# Refining a minibinder against a DUF72 protein

The target is a DUF72 domain-containing protein, or possibly one domain of it. Its binding site combines a helical patch, bordered by positive charges, with loops rich in proline and aromatic residues.

Target sequence: MEIYVGTSGWMYSWNKEGSLEWYINNSGLNAVELNASFYRFPYPNQVKHWASIGSSISWAVKVNRLITHQYKLSENSYKLLERFLNLFEPLDKHIRYYLFQLPPFITPNIIKNIEPLLKKFDIAEKFALEPRASEWFNKEVYKQLKELGITFVSIDAPFASVIEKTSNTIYLRLHGRESWYSYNYSDKELEELFLRIKEKNPKKAFVFFNNDHDMLNNARKFIKIALRLGSG

Starting minibinder, 75 residues: DDEELEEMMEVQFEKFDYIKEEFEELESSGKLSRETVLEMLDEAEEKYKDYDLNFVKDVKEYVRYKGYDDLYLLF

The two are predicted to dock like this:
């Protein structure tokens, strides 16, 4: 199993320089999940800069919330999605996933919008879908996602803990337990999460820590646990 | 054309920021309830009435019948 571990962004108190360069050179991590793009489209020069210094790691890029939350992946989102993908072209060869996070009011009925979008943009291999409604967490939905060739995003958060594989990849986001973001995962919790991933037998695992203050240390511990308990 | 799209995007981003800030105020002041969240969303609809309100309407429907108190789940 190839394992990729990173944090949701790099501008936190644990980053002594507040920079991507520090993250790449000092974190010991081989991936990053860009979340700032959910809130605003970055400037073109920012993406070019990230491509110039971030070529040694794997990227996931969170799709802007106008596309997922406002327009709900409908045809009305296509102009914005095209602009978004064009903006990220300089980084694209290092982007393993575009993260499409859905709001909790979106139910599996939206899958009818996803299929034509995948055909238009030819992005199924890089499409990671994170639902936020429990109606998604069942075998019939997982079968549909598998048939589309897209990756279900596993989640560990206050409202749910679900690890599922719909492709050859497990993509897991860790938002903290008990409270969003302000949570320090124990060694035992990290071991349990790794063993749940291993049980699904994926070819690849992408694990992104989104628990602010403790995310770097937790990510480093997770890598050590994976090396100790994995076959690689 | 591109300027119109960017202006629309900026207003929508302001709307999202407004809603998040108002919710945080309700939460920090101890006034968070289903009713006060719905009232806040009504105010957001009025403030941004000349723009696309699909997100606000969808969140109001969810808040009315489902959950109202998890900022990061809702927004």
């Amino acid at each position: 199993m190839e394992i990729y571990v990173g944090t949701s962004g790099w501008m936190y108190s644990w980053n002594k320089e507040g920079s991507l360069e520090w993250y790449i050179n000092n974190s010991g991590l081989n991936a990053v999940e860009l979340n700032a793009s959910f809130y605003r489209f970055p400037y073109p020069n920012q993406v070019k800069h990230w491509a110039s210094i971030g070529s040694s790691i794997s990227w996931a890029v969170k799709v802007n919330r106008l596309i997922t939350h406002q327009y709900k992946l409908s045809e009305n989102s296509y102009k914005l999605l095209e602009r978004f993908l064009n903006l990220f072209e300089p980084l694209d060869k290092h982007i393993r996933y575009y993260l499409f996070q859905l709001p909790p009011f979106i139910t599996p009925n939206i899958i009818k919008n996803i299929e034509p979008l995948l055909k238009k943009f030819d992005i199924a291999e890089k499409f990671a879908l994170e639902p936020r409604a429990s109606e998604w967490f069942n075998k019939e939905v997982y079968k549909q996602l598998k048939e589309l060739g897209i990756t279900f995003v596993s989640i560990d958060a206050p409202f749910a803990s679900v690890i599922e594989k719909t492709s050859n990849t497990i993509y897991l986001r860790l938002h903290g337990r008990e409270s969003w973001y302000s949570y320090n995962y124990s060694d035992k919790e990290l071991e349990e999460l790794f063993l749940r991933i291993k049980e699904k037998n994926p070819k690849k695992a992408f694990v992104f820590f989104n628990n602010d203050h403790d995310m770097l240390n937790n990510a480093r511990k997770f890598i050590k646990i994976a090396l100790r308990l994995g076959s690689g | 054309d591109d300027e119109e799209l960017e202006e629309m995007m900026e207003v929508q981003f302001e709307k999202f920021d407004y809603i998040k800030e108002e919710f945080e105020e309700l939460e920090s002041s101890g006034k968070l309830s289903r009713e006060t969240v719905l009232e806040m969303l009504d105010e957001a609809e009025e403030k941004y009435k000349d723009y696309d309100l699909n997100f606000v309407k969808d969140v109001k429907e969810y808040v009315r019948y489902k959950g109202y108190d998890d900022l990061y789940l809702l927004f």

Every structure and binding effect described here is a computer prediction, not a measurement.

The binder's first helix lies across target R40, R65 and L66, its third helix meets target F105, and its tail reaches target R132, W180 and Y181. Each mutant is built from and compared with the parent sequence, the best design so far. Mutations are always in the binder.

## The binder's helices and tail

The first mutant combines D58S and L74F. Binder D58 forms a salt bridge with target K72 and touches target F105, while binder L74 only grazes target P104. The mutant ranks better and becomes the parent sequence. The serine hydrogen-bonds to target K72 and still touches F105. The phenylalanine rests against target P104 and F105, and its backbone bonds to target H69. Fuller coverage of this nonpolar patch may explain the gain, though neither mutation is tested alone.

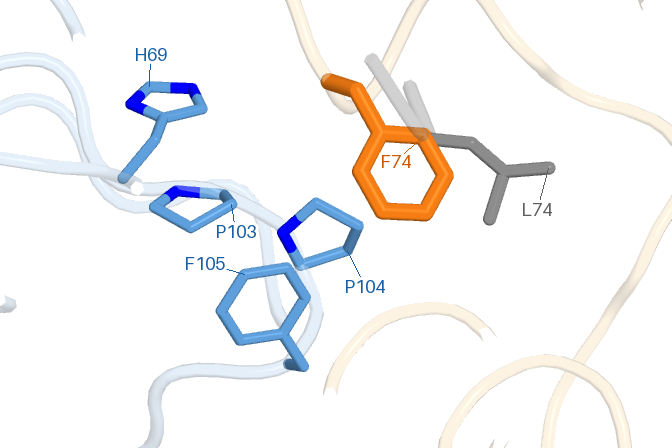
L74F beside target H69, P103, P104 and F105, with the old side chain gray, the new one orange and target residues blue. Dashes in these pictures mark polar contacts in a single prediction; the text counts only contacts that most of the models share.

F16V and Y62F alter rings that touch target R65 and L66, and target P104 and F105, respectively. Together they are predicted to be very harmful. The valine keeps only target R65 and the phenylalanine only target P104, so thinner packing is a plausible cause.

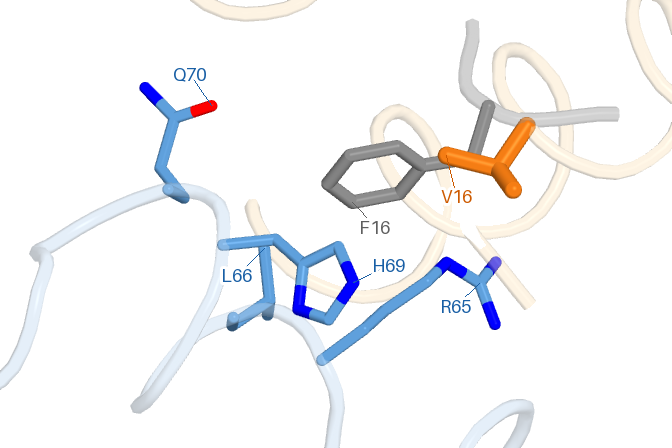
F16V with target R65, L66, H69 and Q70.

Next come L53A, F55R and K66H. Binder L53 has no steady partner, F55 lies against target H69 and F105, and K66 pairs with target E135. This mutant ranks far worse. The binder docks differently, with the arginine reaching target Y181, N210 and D212. Losing both a ring and a charge pair may undermine the original placement.

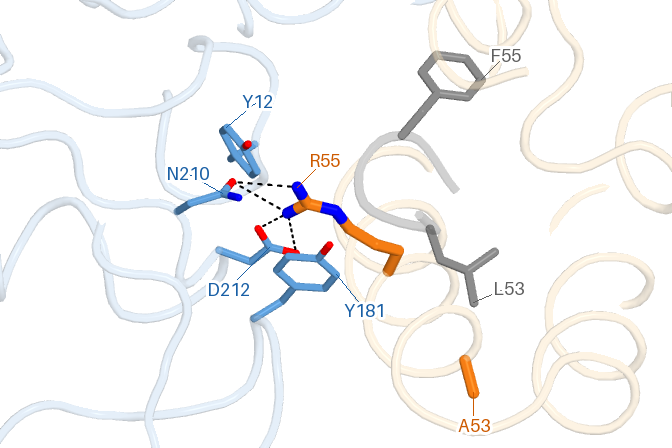
F55R and L53A with target Y12, Y181, N210 and D212, the old binder superimposed on the new pose.

E10F, F16Y and D52M change residues that respectively pair with target R40, cover target R65 and L66, and hydrogen-bond to target Q70. The predicted harm is large. No reliable binding arrangement emerges, leaving no contacts to explain it.

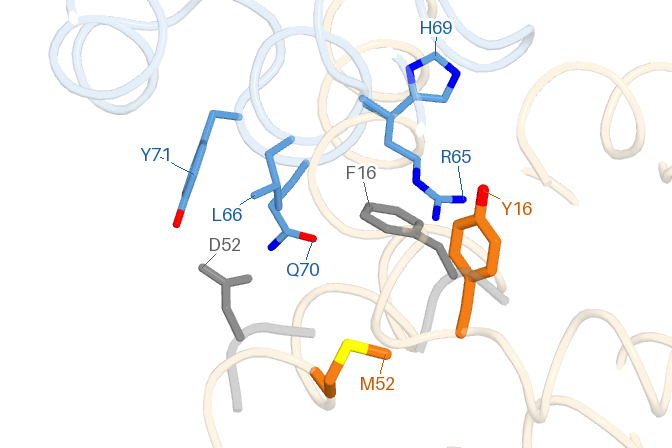
F16Y and D52M near target R65, L66, H69, Q70 and Y71, with the mutant superimposed on the parent's pose.

F16D and D52N revisit two of those positions, joined by Y72W, where the tyrosine lies against target W180 and Y181. The combination ranks far worse. The asparagine retains the bond to target Q70, and the tryptophan keeps both aromatic neighbors. The aspartate pairs with target R65, but binder positions 13 and 16 both lose target L66. A salt bridge may be poor compensation for that nonpolar contact.

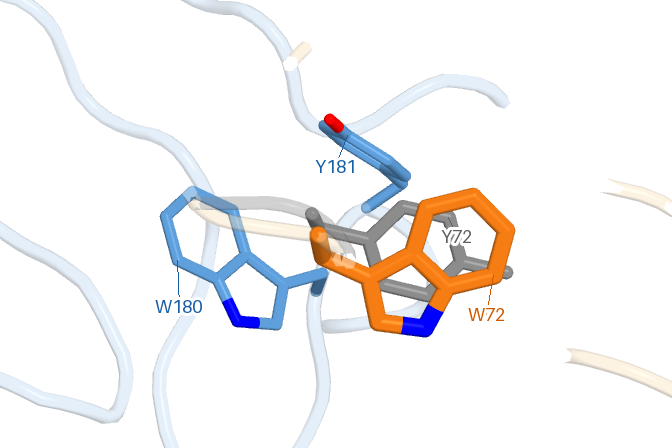
Y72W beside target W180 and Y181.

V59F changes a residue touching target F105, while Y72L replaces the tyrosine beside target W180 and Y181. The pair is predicted to be harmless but no improvement, so the parent sequence stays. The phenylalanine only brushes target F105. The leucine keeps both neighbors and the backbone bond to target R132, suggesting that this position need not be aromatic.

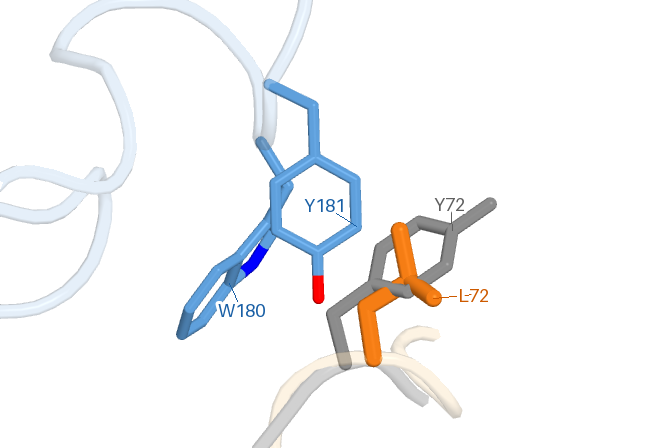
Y72L beside target W180 and Y181.

Another mutant carries N54S, Y62Q and F75T. Binder N54 bonds to the backbone of target Q70, Y62 covers target P104 and F105, and the backbone of F75 bonds to target Q101 and R132. It ranks far worse. The model cannot place it confidently, perhaps because two large rings disappear at once.

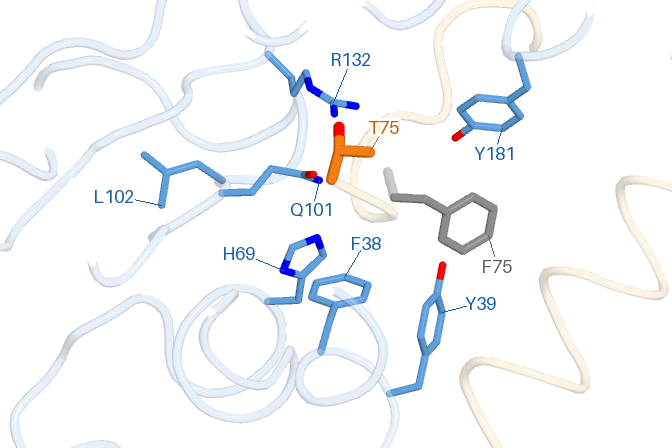
F75T near target F38, Y39, H69, Q101, L102, R132 and Y181, with the mutant superimposed on the parent's pose.

In the first helix, L5E replaces a leucine lying against target K79 and L80, and K15W removes a hydrogen bond to target Q70. Together they rank much worse. The glutamate pairs with target R83, but the tryptophan hardly reaches Q70, and the salt bridges of binder D2 and E10 vanish. The new charge pair apparently cannot cover these losses.

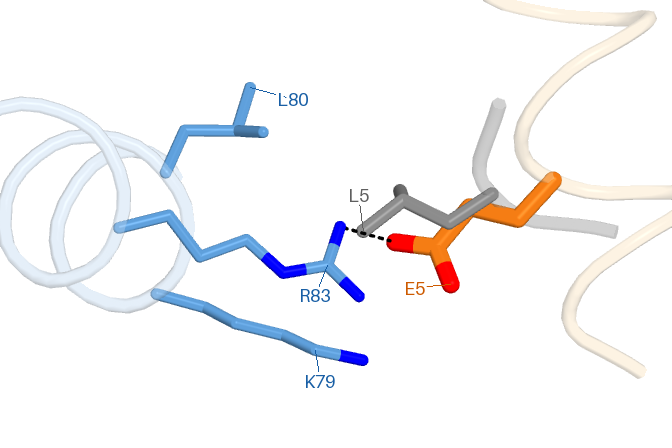
L5E with target K79, L80 and R83.

## Around target P104, F105 and W180

D70A and L73W both alter the tail. Binder D70 hydrogen-bonds to target W180, and L73 nestles among target P104, R132, F159 and W180. This pair is predicted to be very harmful. The alanine touches target P104 instead, and the tryptophan keeps only W180. Backbone bonds to target R132 are lost, suggesting that the tail no longer seats properly.

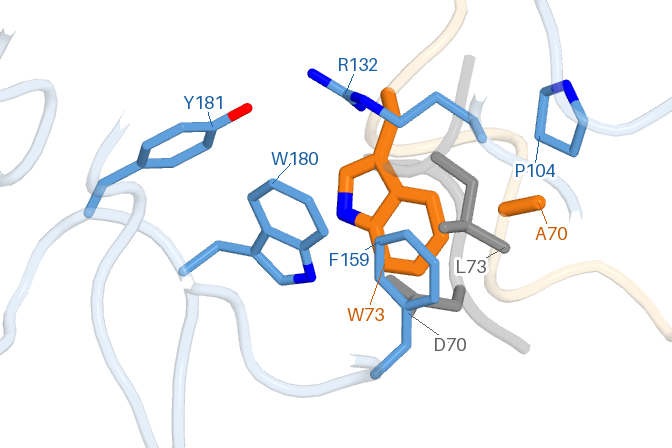
L73W and D70A with target P104, R132, F159, W180 and Y181.

L73F changes the same leucine, alongside F13H and V59W, whose original residues touch target R40, N64 and L66, and target F105, respectively. The mutant ranks far worse. The phenylalanine preserves the leucine's contacts, the histidine loses target N64 but bonds to the backbone of target Y39, and the tryptophan scarcely meets target F105. These contacts do not clearly explain so large a drop.

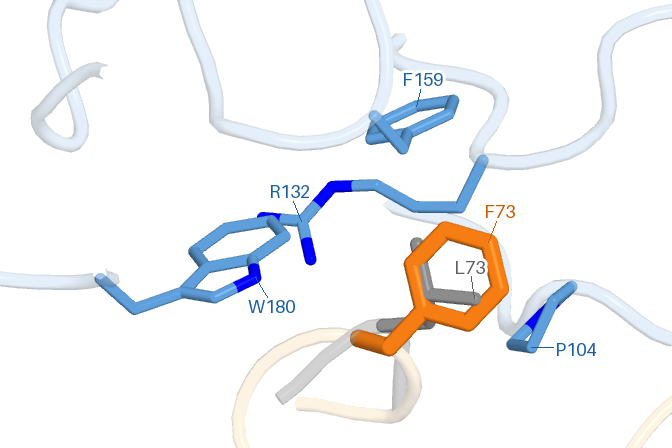
L73F among target P104, R132, F159 and W180.

D70I and F74Q replace the aspartate bonded to target W180 and the ring against target P104 and F105. The result ranks worse. The isoleucine takes over P104 and F105, while the glutamine turns toward target Y39 and Y181. Binder Y72 loses target R132 and W180, so a rearranged tail may be responsible.

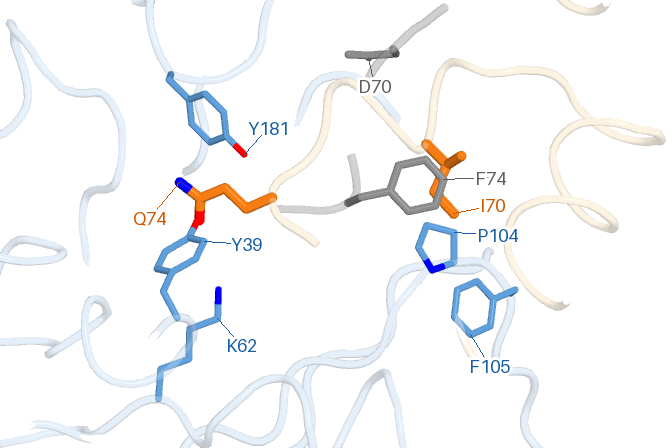
F74Q and D70I with target Y39, K62, P104, F105 and Y181, the old binder superimposed on the new pose.

F74N replaces that ring too, accompanied by Q12T and S58K. Binder Q12 touches target L66, and S58 bonds to target K72. Predicted harm is severe, and no dependable complex forms. A lysine beside target K72 could be repelled, and asparagine offers little nonpolar surface, but neither explanation is isolated.

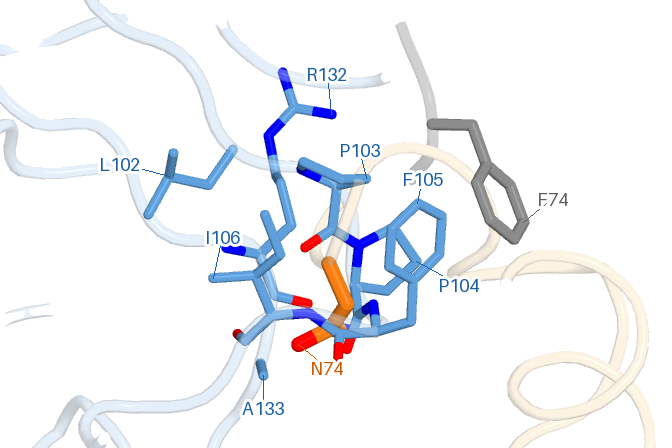
F74N near target L102, P103, P104, F105, I106, R132 and A133, with the mutant superimposed on the parent's pose.

## Around target N64 to K72

F13Y adds a hydroxyl to the ring against target R40, N64 and L66, while S58G removes the side chain bonded to target K72. The ranking is essentially unchanged, and the parent sequence stays. The tyrosine hydrogen-bonds to target N64, whereas the glycine loses K72 and barely meets target F105. A gain and a loss may cancel.

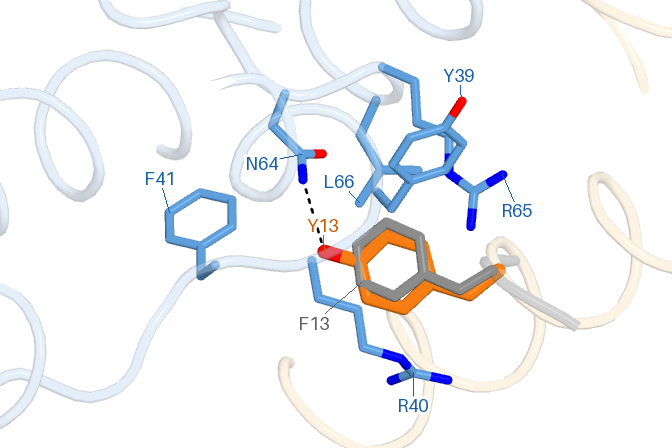
F13Y with target Y39, R40, F41, N64, R65 and L66.

F13Y returns with Q12F and N54S, which replace the glutamine touching target L66 and the asparagine bonded to target Q70. This mutant ranks better, and all three mutations enter the parent sequence. The new phenylalanine spreads across target R65, L66, H69 and Q70. The tyrosine bonds to target N64 and adds contact with R65, while the serine gives up the bond to Q70. Binder F16 shifts from target L66 toward F38 and H69. Broader aromatic packing is the likely benefit, although credit belongs to the combination.

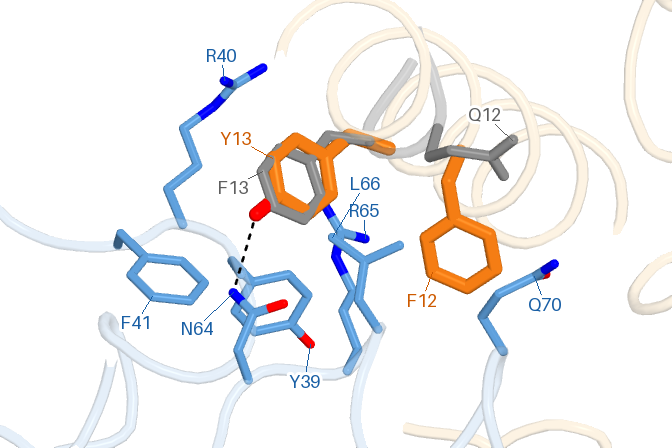
F13Y and Q12F with target Y39, R40, F41, N64, R65, L66 and Q70.

## The surface facing binder F55

F55I removes the ring against target H69 and F105, and F75E changes the terminal residue, whose backbone bonds to target K62 and Q101. The mutant ranks far below its parent. Its placement is too uncertain to read contacts from, though either lost ring could matter.

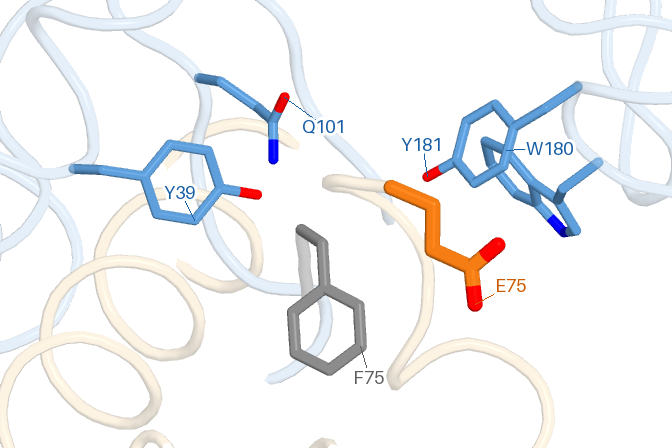
F75E near target Y39, Q101, W180 and Y181, with the mutant superimposed on the parent's pose.

F55Y modifies the same ring, together with M8E, at a residue that grazes target Y71, and S33T, at one with no steady contact. The set is predicted to be harmless, without a gain, and is not kept. The tyrosine preserves contact with target H69 and F105, and the other two positions remain peripheral, probably explaining the tie.

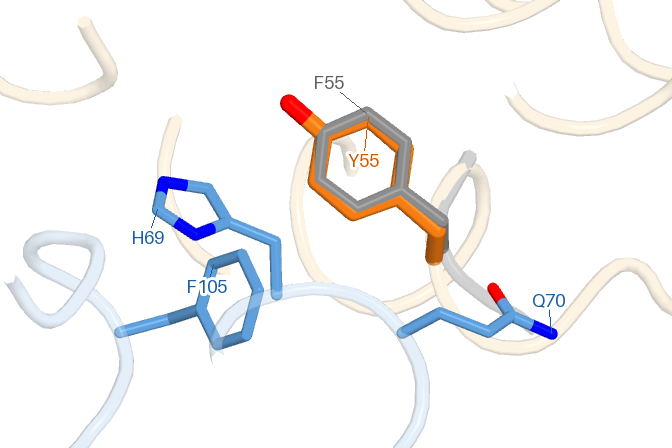
F55Y with target H69, Q70 and F105.

F55W comes with V59L and D70S. Binder F55 touches target H69 and F105, V59 now only skims F105, and D70 bonds to target W180. This combination ranks far worse. The tryptophan trades target H69 for Q70, the leucine gains contact with F105, and the serine loses W180. Binder E10 also loses target R40. These losses may outweigh the added packing.

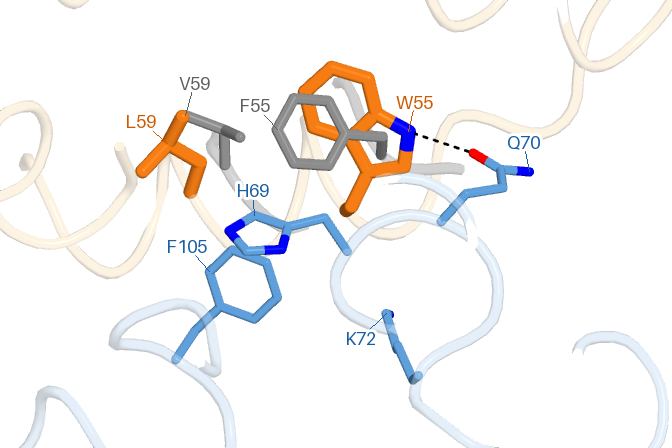
F55W and V59L with target H69, Q70, K72 and F105.

F55Y, again at the ring against target H69 and F105, is paired with E27S, at a residue with no steady target contact. The mutant ranks level with the parent sequence, which stays. The tyrosine retains both contacts and the serine makes none, suggesting that the extra hydroxyl is tolerated but adds little.

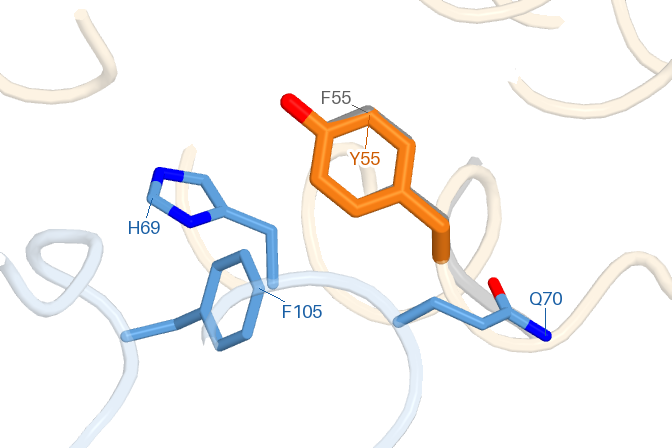
F55Y, from the mutant also carrying E27S, beside target H69, Q70 and F105.

## What this target wants from a binder

The best design carries Q12F, F13Y, N54S, D58S and L74F. It ranks far better than the start, and its interface is predicted with confidence.

Final sequence: DDEELEEMMEVFYEKFDYIKEEFEELESSGKLSRETVLEMLDEAEEKYKDYDLSFVKSVKEYVRYKGYDDLYLFF

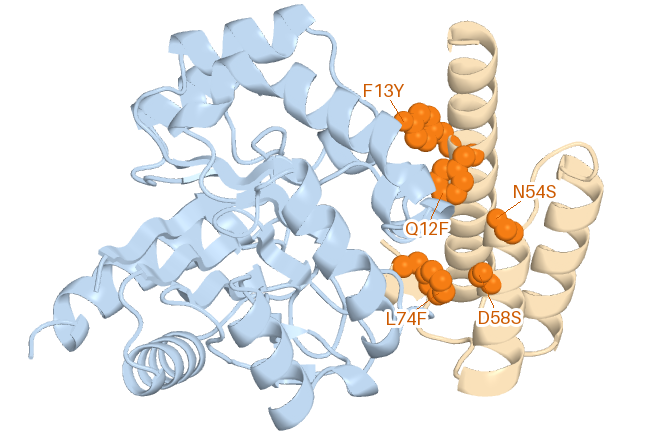
The final complex, with the target pale blue, the binder pale orange and side chains that differ from the start as orange spheres.

The predictions favor two aromatic clusters. Binder F12, Y13 and F16 cover the region around target R65 and L66, while binder F55, Y62 and F74 gather around target H69, P104 and F105. Position 55 accepts phenylalanine or tyrosine. In the tail, the favored arrangement has tyrosine or leucine at 72, leucine at 73, and F75 bonding through its backbone to target K62 and Q101.

Polar contacts frame these clusters: binder E10 with target R40, binder S58 with target K72, binder K66 with target E135, and binder D70 with target W180.

The predictions argue against replacing the clustered rings with small or charged side chains, giving up binder D70, or adding tryptophan for bulk alone. Because every mutant carries several mutations, these preferences are firmer for combinations than for any single position.